# A helical minibinder against RNA polymerase subunit epsilon

The starting design is a 74-residue minibinder that lays its first and fourth helices against DNA-directed RNA polymerase subunit epsilon from Lactobacillaceae.

Target sequence: MTFKVYYQPSKKSNPKRENTHVMYFEAKDEVEARHLVETHFPEYNVEFIEALDEATLEYEKQSVNFKLTEF

Starting design: SSDEDDDDEIALLEAQLEDTQELLARILKDNPAIATGGPGLSGVPPTAIRLYAKKAARYETIKAKLERARARRS

Predicted complex (target, then binder):
Amino acid sequence: MTFKVYYQPSKKSNPKRENTHVMYFEAKDEVEARHLVETHFPEYNVEFIEALDEATLEYEKQSVNFKLTEF
Amino acid sequence: SSDEDDDDEIALLEAQLEDTQELLARILKDNPAIATGGPGLSGVPPTAIRLYAKKAARYETIKAKLERARARRS
């Protein structure tokens, strides 16, 4: 299952659109997805985690900036 | 602080709105009959129709939340 995570790279940064980034990765469920991000990137401010269905993922993959993070 | 919570919410919603708008545009580019409707819809994959409807509803939800969050800041 692929997750899309909205985050800011530092908890010390002001929450602004330009500081809001997205990453994608695979996990079994949202609990594992949150654990993976919090464990590997403890400095990130995780704003939102959502699971992508297959149809949505197909369109997201067409972005030139799409990349799956591997842990 | 409610100001910091509003700023966090606004930044998230702006990012989500941009993402959702881009996704809707891409679905329409691949399936232009969705915009016009009518008999052309029979050639559009049902999954594309369902996805477009879902993301259009999401777009409107995000837009409304963003408008409310900006109003609270002003």
């Amino acid at each position: 299952m692929t997750f899309k995570v909205y985050y800011q790279p530092s908890k010390k940064s002001n929450p602004k659109r330009e500081n809001t980034h997205v990453m994608y990765f695979e996990a079994k469920d949202e609990v594992e997805a949150r654990h993976l991000v919090e464990t590997h990137f403890p400095e990130y401010n995780v704003e939102f985690i959502e699971a992508l269905d297959e149809a949505t993922l197909e369109y997201e993959k067409q972005s030139v900036n799409f990349k799956l993070t591997e842990f | 602080s409610s100001d910091e919570d509003d700023d966090d919410e606004i930044a998230l919603l702006e990012a989500q709105l941009e993402d959702t708008q881009e996704l809707l545009a891409r679905i329409l580019k691949d399936n232009p009959a969705i915009a016009t409707g009518g008999p052309g819809l029979s050639g559009v994959p049902p999954t594309a129709i369902r996805l477009y409807a879902k993301k259009a509803a999401r777009y409107e939800t995000i837009k409304a939340k963003l408008e409310r969050a900006r109003a609270r800041r002003s």

Every structure and binding effect here is a computed prediction, with no experimental measurement behind it.

Binder helix 1 runs from the target's loop around Pro15, across strands carrying Lys4, Tyr6 and Phe48, to a helix carrying Tyr59. Binder helix 4 meets that same target helix and forms salt bridges with the target's Glu50 and Asp53.

## Helix 1, from the strands to the target's Tyr59

Glutamine in place of the binder's Ala15 is predicted to impair binding. Alanine nestles against the target's Tyr6, Arg17 and Thr20. Glutamine loses Arg17, and nearby binder residues lose the target's Pro15 and Lys16, although other contacts form. The site probably has little room for a longer side chain.

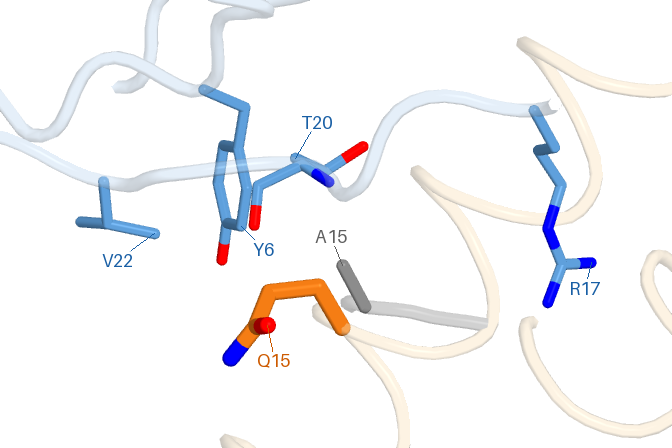
Glutamine (orange) in place of binder Ala15 (gray), with target Tyr6, Arg17, Thr20 and Val22 (blue). Dashes in these pictures mark polar contacts in a single prediction; the text counts only contacts that most of the models share.

With isoleucine in place of the binder's Asp19, the mutant ranks far worse. Aspartate forms a salt bridge with the target's Lys4 and a hydrogen bond with its Tyr6. Isoleucine can make neither; it lies against Tyr6 and Phe48, and the binder shifts. Nonpolar contact appears a poor substitute here.

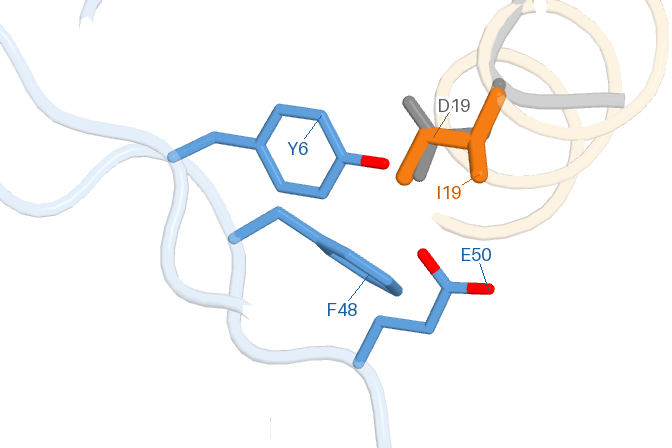
Isoleucine in place of Asp19, with the old binder overlaid on the new pose, near target Tyr6, Phe48 and Glu50.

Alanine in place of the binder's Ile27 leaves computed binding about the same. The smaller residue still reaches the target's Tyr59, so isoleucine's extra bulk seems dispensable. Like every mutation that brings no gain, this one is not carried forward.

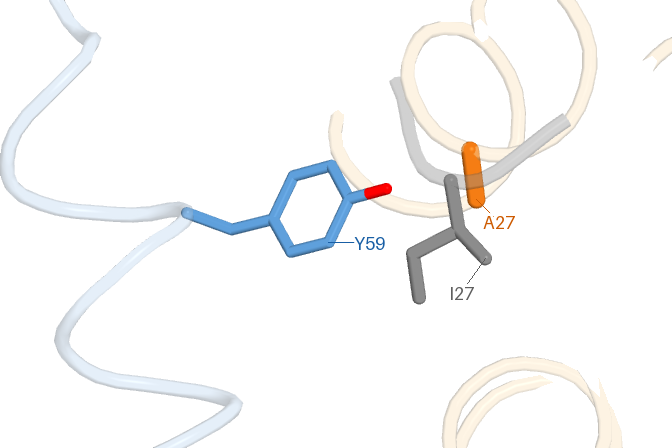
Alanine in place of Ile27, beside target Tyr59.

Glutamate in place of the binder's Asp30 hardly moves the ranking. Aspartate only grazes the target's Tyr59 and Gln62. The longer glutamate rests against Tyr59, with no evident benefit.

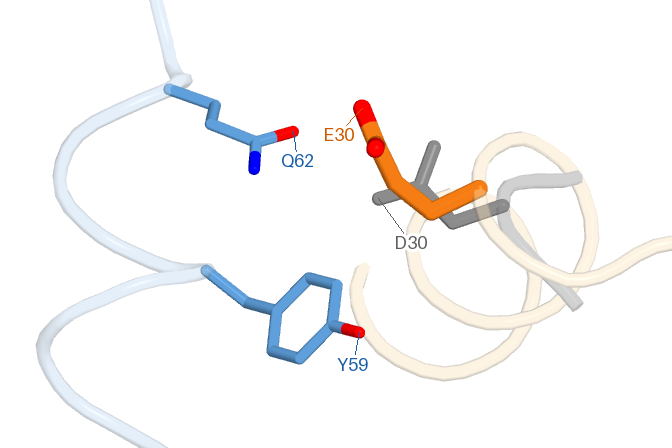
Glutamate in place of Asp30, with target Tyr59 and Gln62.

## The ends of helix 1 and a binder loop

Arginine in place of the binder's Asp8 is predicted to improve binding. Aspartate touches the target's Pro15 but holds a negative charge near its Glu47. Arginine keeps the Pro15 contact, forms a salt bridge with Glu47 and hydrogen-bonds to the target's Asn45. Either relieved repulsion or the new bonds could explain the gain. This mutant becomes the running best.

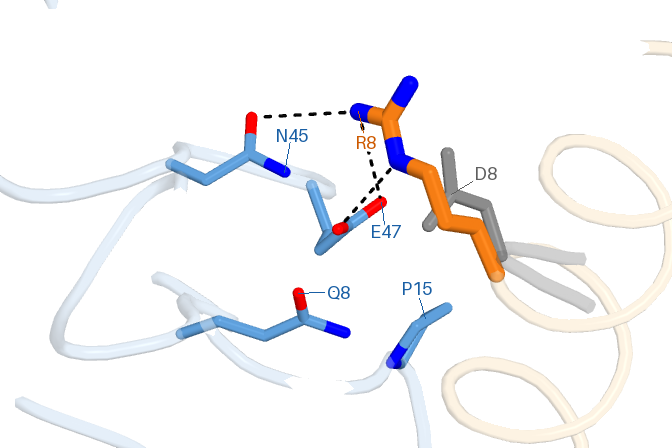
Arginine in place of Asp8, with target Gln8, Pro15, Asn45 and Glu47.

Threonine in place of the binder's Gly38 is expected neither to help nor to hurt. The position lies in a loop, and neither residue makes lasting contact with the target.

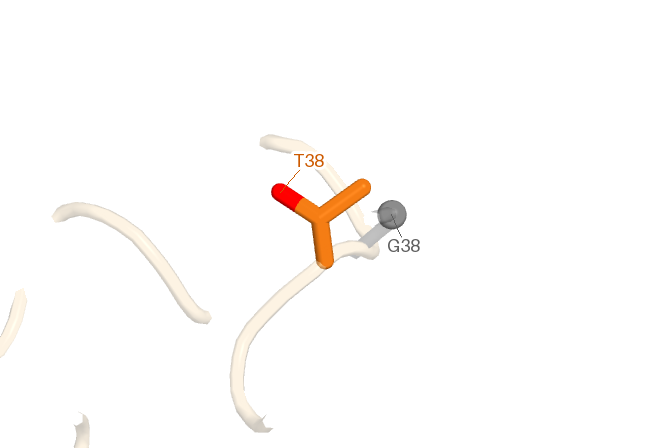
Threonine in place of Gly38, with no target residue close enough to draw.

With phenylalanine in place of the binder's Asp30, the mutant ranks about level with the running best. The ring lies against the target's Tyr59 and Gln62, which aspartate only brushes. As with glutamate, fuller contact at this edge seems to add little.

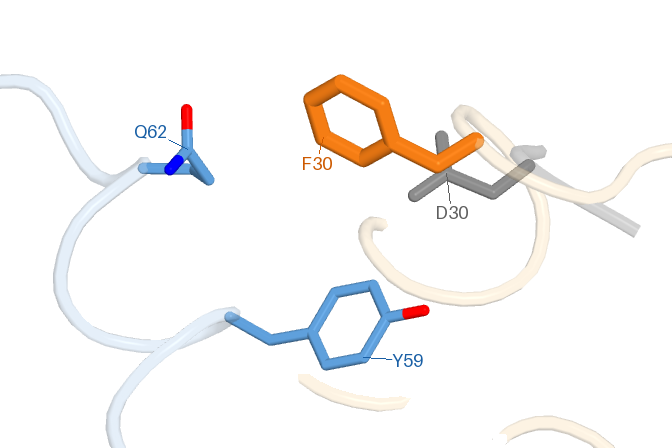
Phenylalanine in place of Asp30, with target Tyr59 and Gln62.

## The aromatic patch and the neighbouring target helix

Methionine in place of the binder's Gln16 makes computed binding go up. Glutamine contacts the target's Tyr6, whereas methionine reaches both Tyr6 and Phe48; the binder's Leu12 also regains contact with the target's Glu47. A flexible, nonpolar side chain plausibly fits these aromatic rings better than an amide does. Met16 joins Arg8 in the running best.

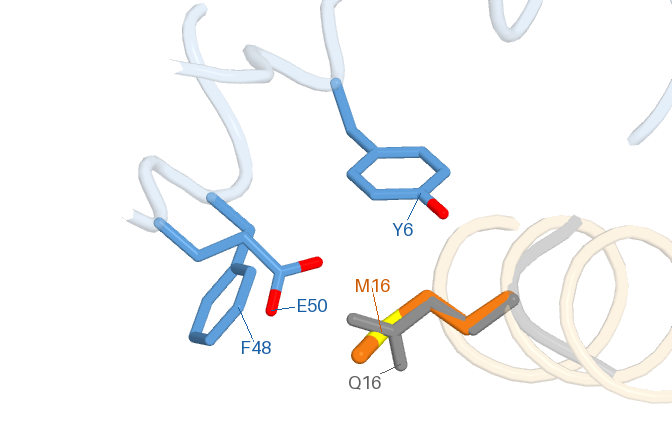
Methionine in place of Gln16, with target Tyr6, Phe48 and Glu50.

Valine in place of Thr47, on binder helix 4, makes little predicted difference. Threonine has no consistent partner on the target, and the similarly sized valine only skims the target's Ala55.

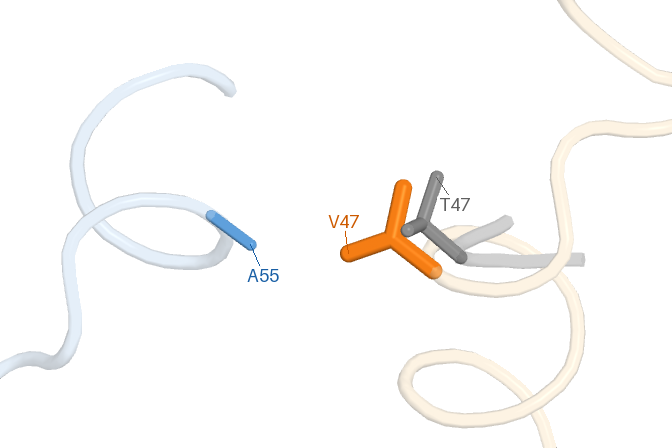
Valine in place of Thr47, near target Ala55.

Lysine in place of the binder's Leu23 makes the mutant far less likely to bind, by the model. Leucine sits against the target's Tyr59. Lysine keeps that contact and gains a salt bridge with the target's Glu60, but brings positive charge near its Lys4. Meanwhile, the binder's Asp19 loses the target's Tyr6 and lies close to the like-charged Glu60. Disturbing this polar network probably outweighs the new bridge.

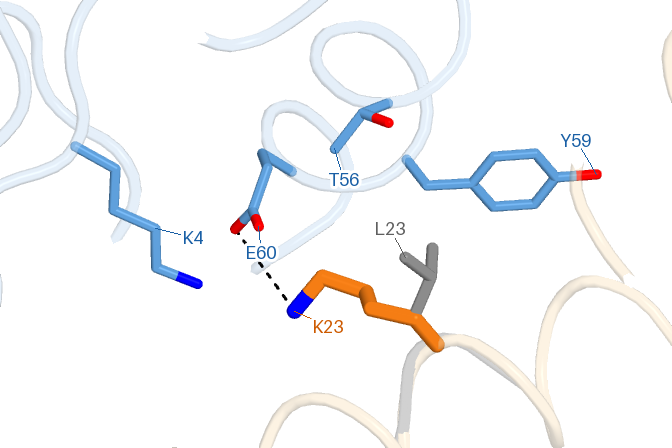
Lysine in place of Leu23, with target Lys4, Thr56, Tyr59 and Glu60.

## Charged side chains around the interface

Glutamine in place of the binder's Glu4 ranks about the same. Contact with the target's Pro15 becomes fainter, suggesting that neither this contact nor the charge matters much.

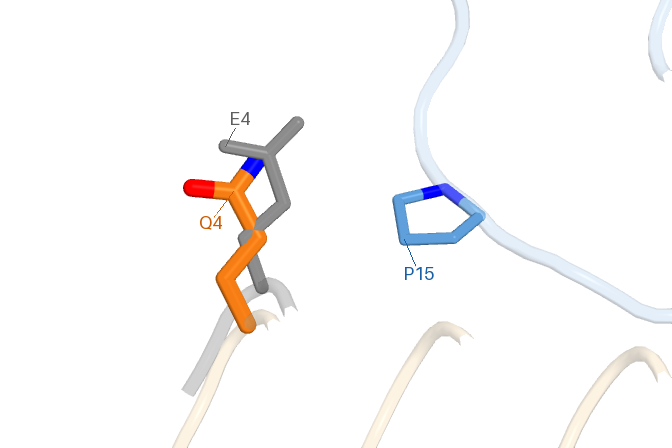
Glutamine in place of Glu4, near target Pro15.

With lysine in place of the binder's Arg26, computed binding holds steady. Arginine lies along the target's Tyr59, Gln62 and Ser63 and hydrogen-bonds to the Tyr59 backbone. Lysine retains only the packing against Tyr59, so the other interactions appear expendable.

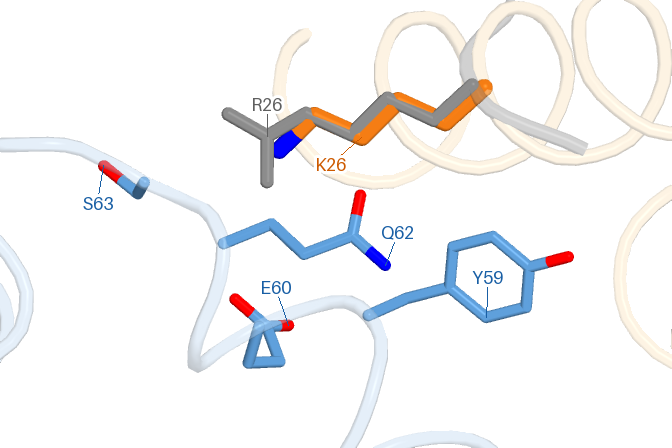
Lysine in place of Arg26, with target Tyr59, Glu60, Gln62 and Ser63.

Alanine in place of the binder's Arg8 is predicted to leave binding essentially unchanged. In the running best, arginine touches the target's Pro15 and hydrogen-bonds to its Asn45, but no longer shows the Glu47 salt bridge. Alanine keeps only Pro15. The earlier gain therefore probably owes more to removing aspartate than to adding arginine. Arg8 stays.

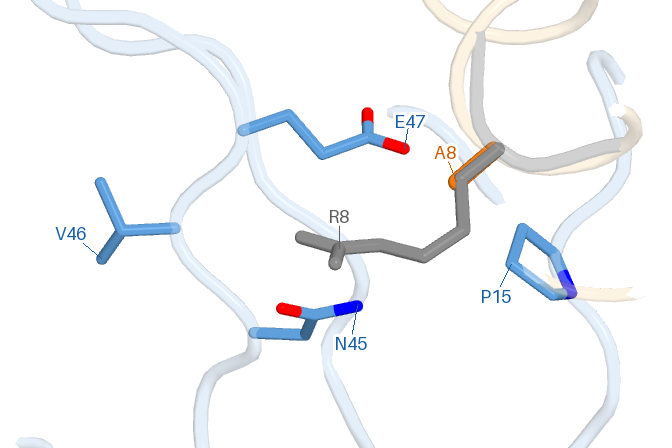
Alanine in place of Arg8, with target Pro15, Asn45, Val46 and Glu47.

Glutamine in place of Arg58, on binder helix 4, is expected to hurt. Arginine forms a salt bridge with the target's Glu50, while neutral glutamine finds no stable partner. The binder's Lys55 pairs with Glu50 instead and gives up its hydrogen bond to the target's Thr56, apparently an incomplete repair.

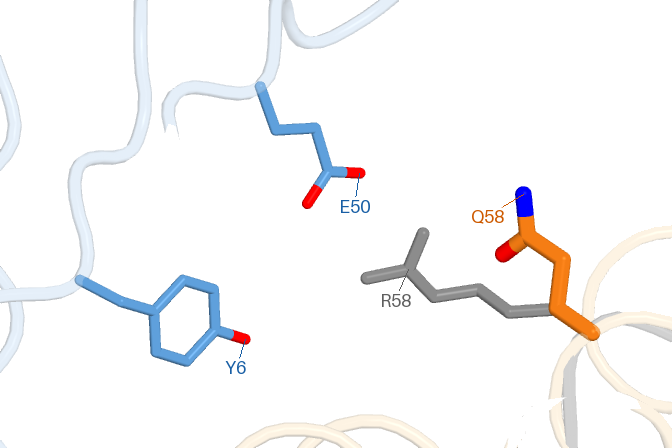
Glutamine in place of Arg58, with target Tyr6 and Glu50.

## Around the target's Tyr6 and Tyr59

Alanine in place of the binder's Met16 sends computed binding sharply down. Alanine still touches the target's Tyr6 but cannot reach Phe48. Together with the glutamine comparison, this suggests that the position needs both reach and nonpolar character.

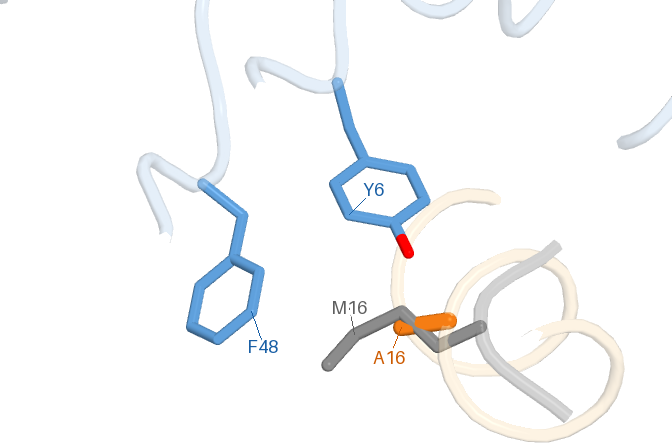
Alanine in place of Met16, with target Tyr6 and Phe48.

Threonine in place of the binder's Asp19 ranks worse. It hydrogen-bonds to the target's Lys4 and Tyr6, but lacks aspartate's salt bridge and close fit against the tyrosine. New contacts from the binder's Asp30 and Asn31 to the target's Tyr59 do not compensate. Retaining polar bonds may explain why the loss is smaller than with isoleucine.

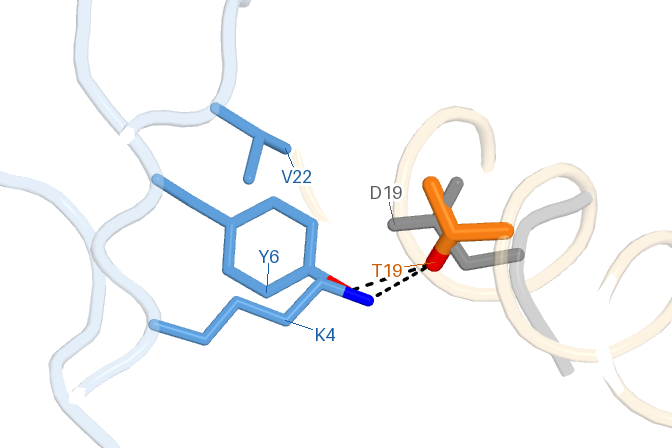
Threonine in place of Asp19, with target Lys4, Tyr6 and Val22.

Tyrosine in place of Leu51, on binder helix 4, is predicted to impair binding severely. Leucine rests against the target's Ala55 and Tyr59. Tyrosine keeps both and adds hydrogen bonds to the side chain and backbone of the target's Thr56. These contacts do not explain the loss, though the larger ring may be hard to accommodate.

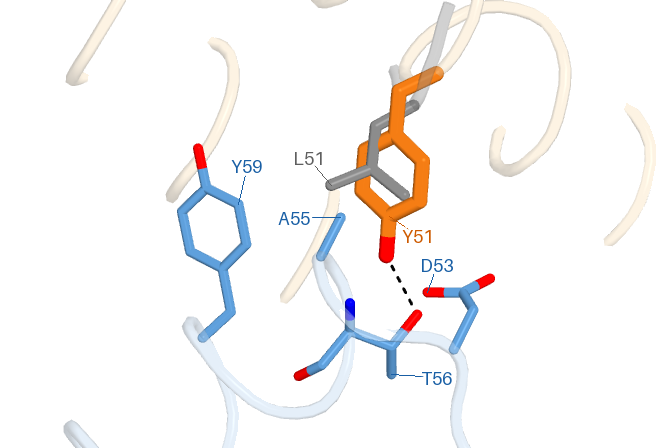
Tyrosine in place of Leu51, with target Asp53, Ala55, Thr56 and Tyr59.

With valine in place of the binder's Asp19, the mutant ranks far worse. The model cannot place it reliably, so its contacts are unknown. Like isoleucine, valine has no polar group to offer the target's Lys4 and Tyr6, which is a plausible cause.

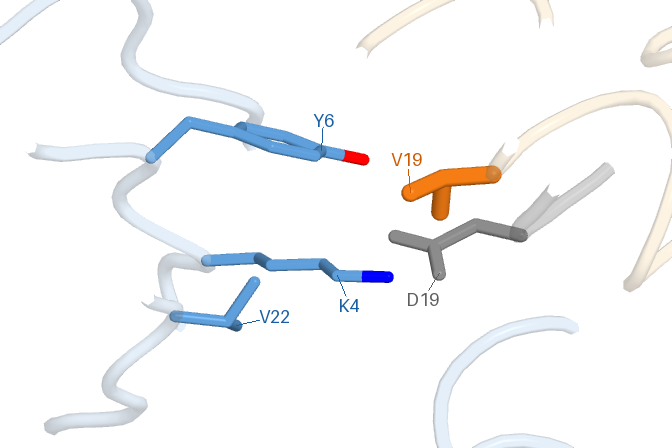
Valine in place of Asp19, with target Lys4, Tyr6 and Val22.

## The interface as a whole

The overall best design carries arginine in place of Asp8 and methionine in place of Gln16. It ranks far better than the start, and its interface is predicted with confidence.

Final design: SSDEDDDREIALLEAMLEDTQELLARILKDNPAIATGGPGLSGVPPTAIRLYAKKAARYETIKAKLERARARRS

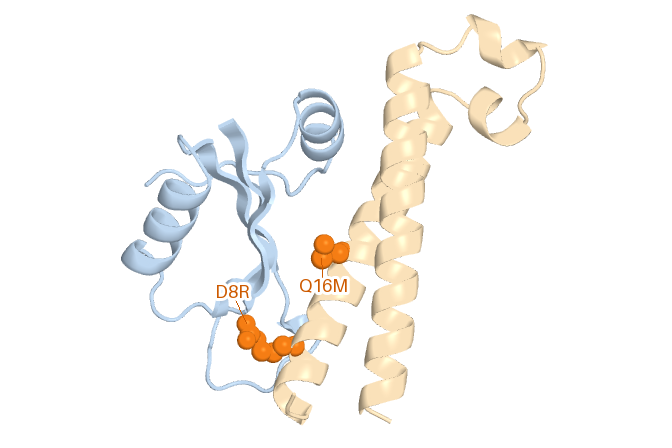
The final complex, with the target pale blue, the binder pale orange and the changed side chains, Arg8 and Met16, as orange spheres.

The predictions favor a binder anchored around the target's Tyr6. On helix 1, that means a small residue at 15, a long nonpolar one at 16 reaching the target's Phe48, and aspartate at 19 pairing with its Lys4 and Tyr6. They also favor leucines at binder positions 23 and 51 against the target's Tyr59, and arginine at 58 opposite its Glu50. Binder positions 4, 26, 27, 30, 38 and 47 tolerate the mutations tried.

By the same predictions, a binder should avoid negative charge at 8, extra length at 15, a short side chain at 16, uncharged and especially nonpolar residues at 19, positive charge at 23, a bulky tyrosine at 51 and loss of the charge at 58.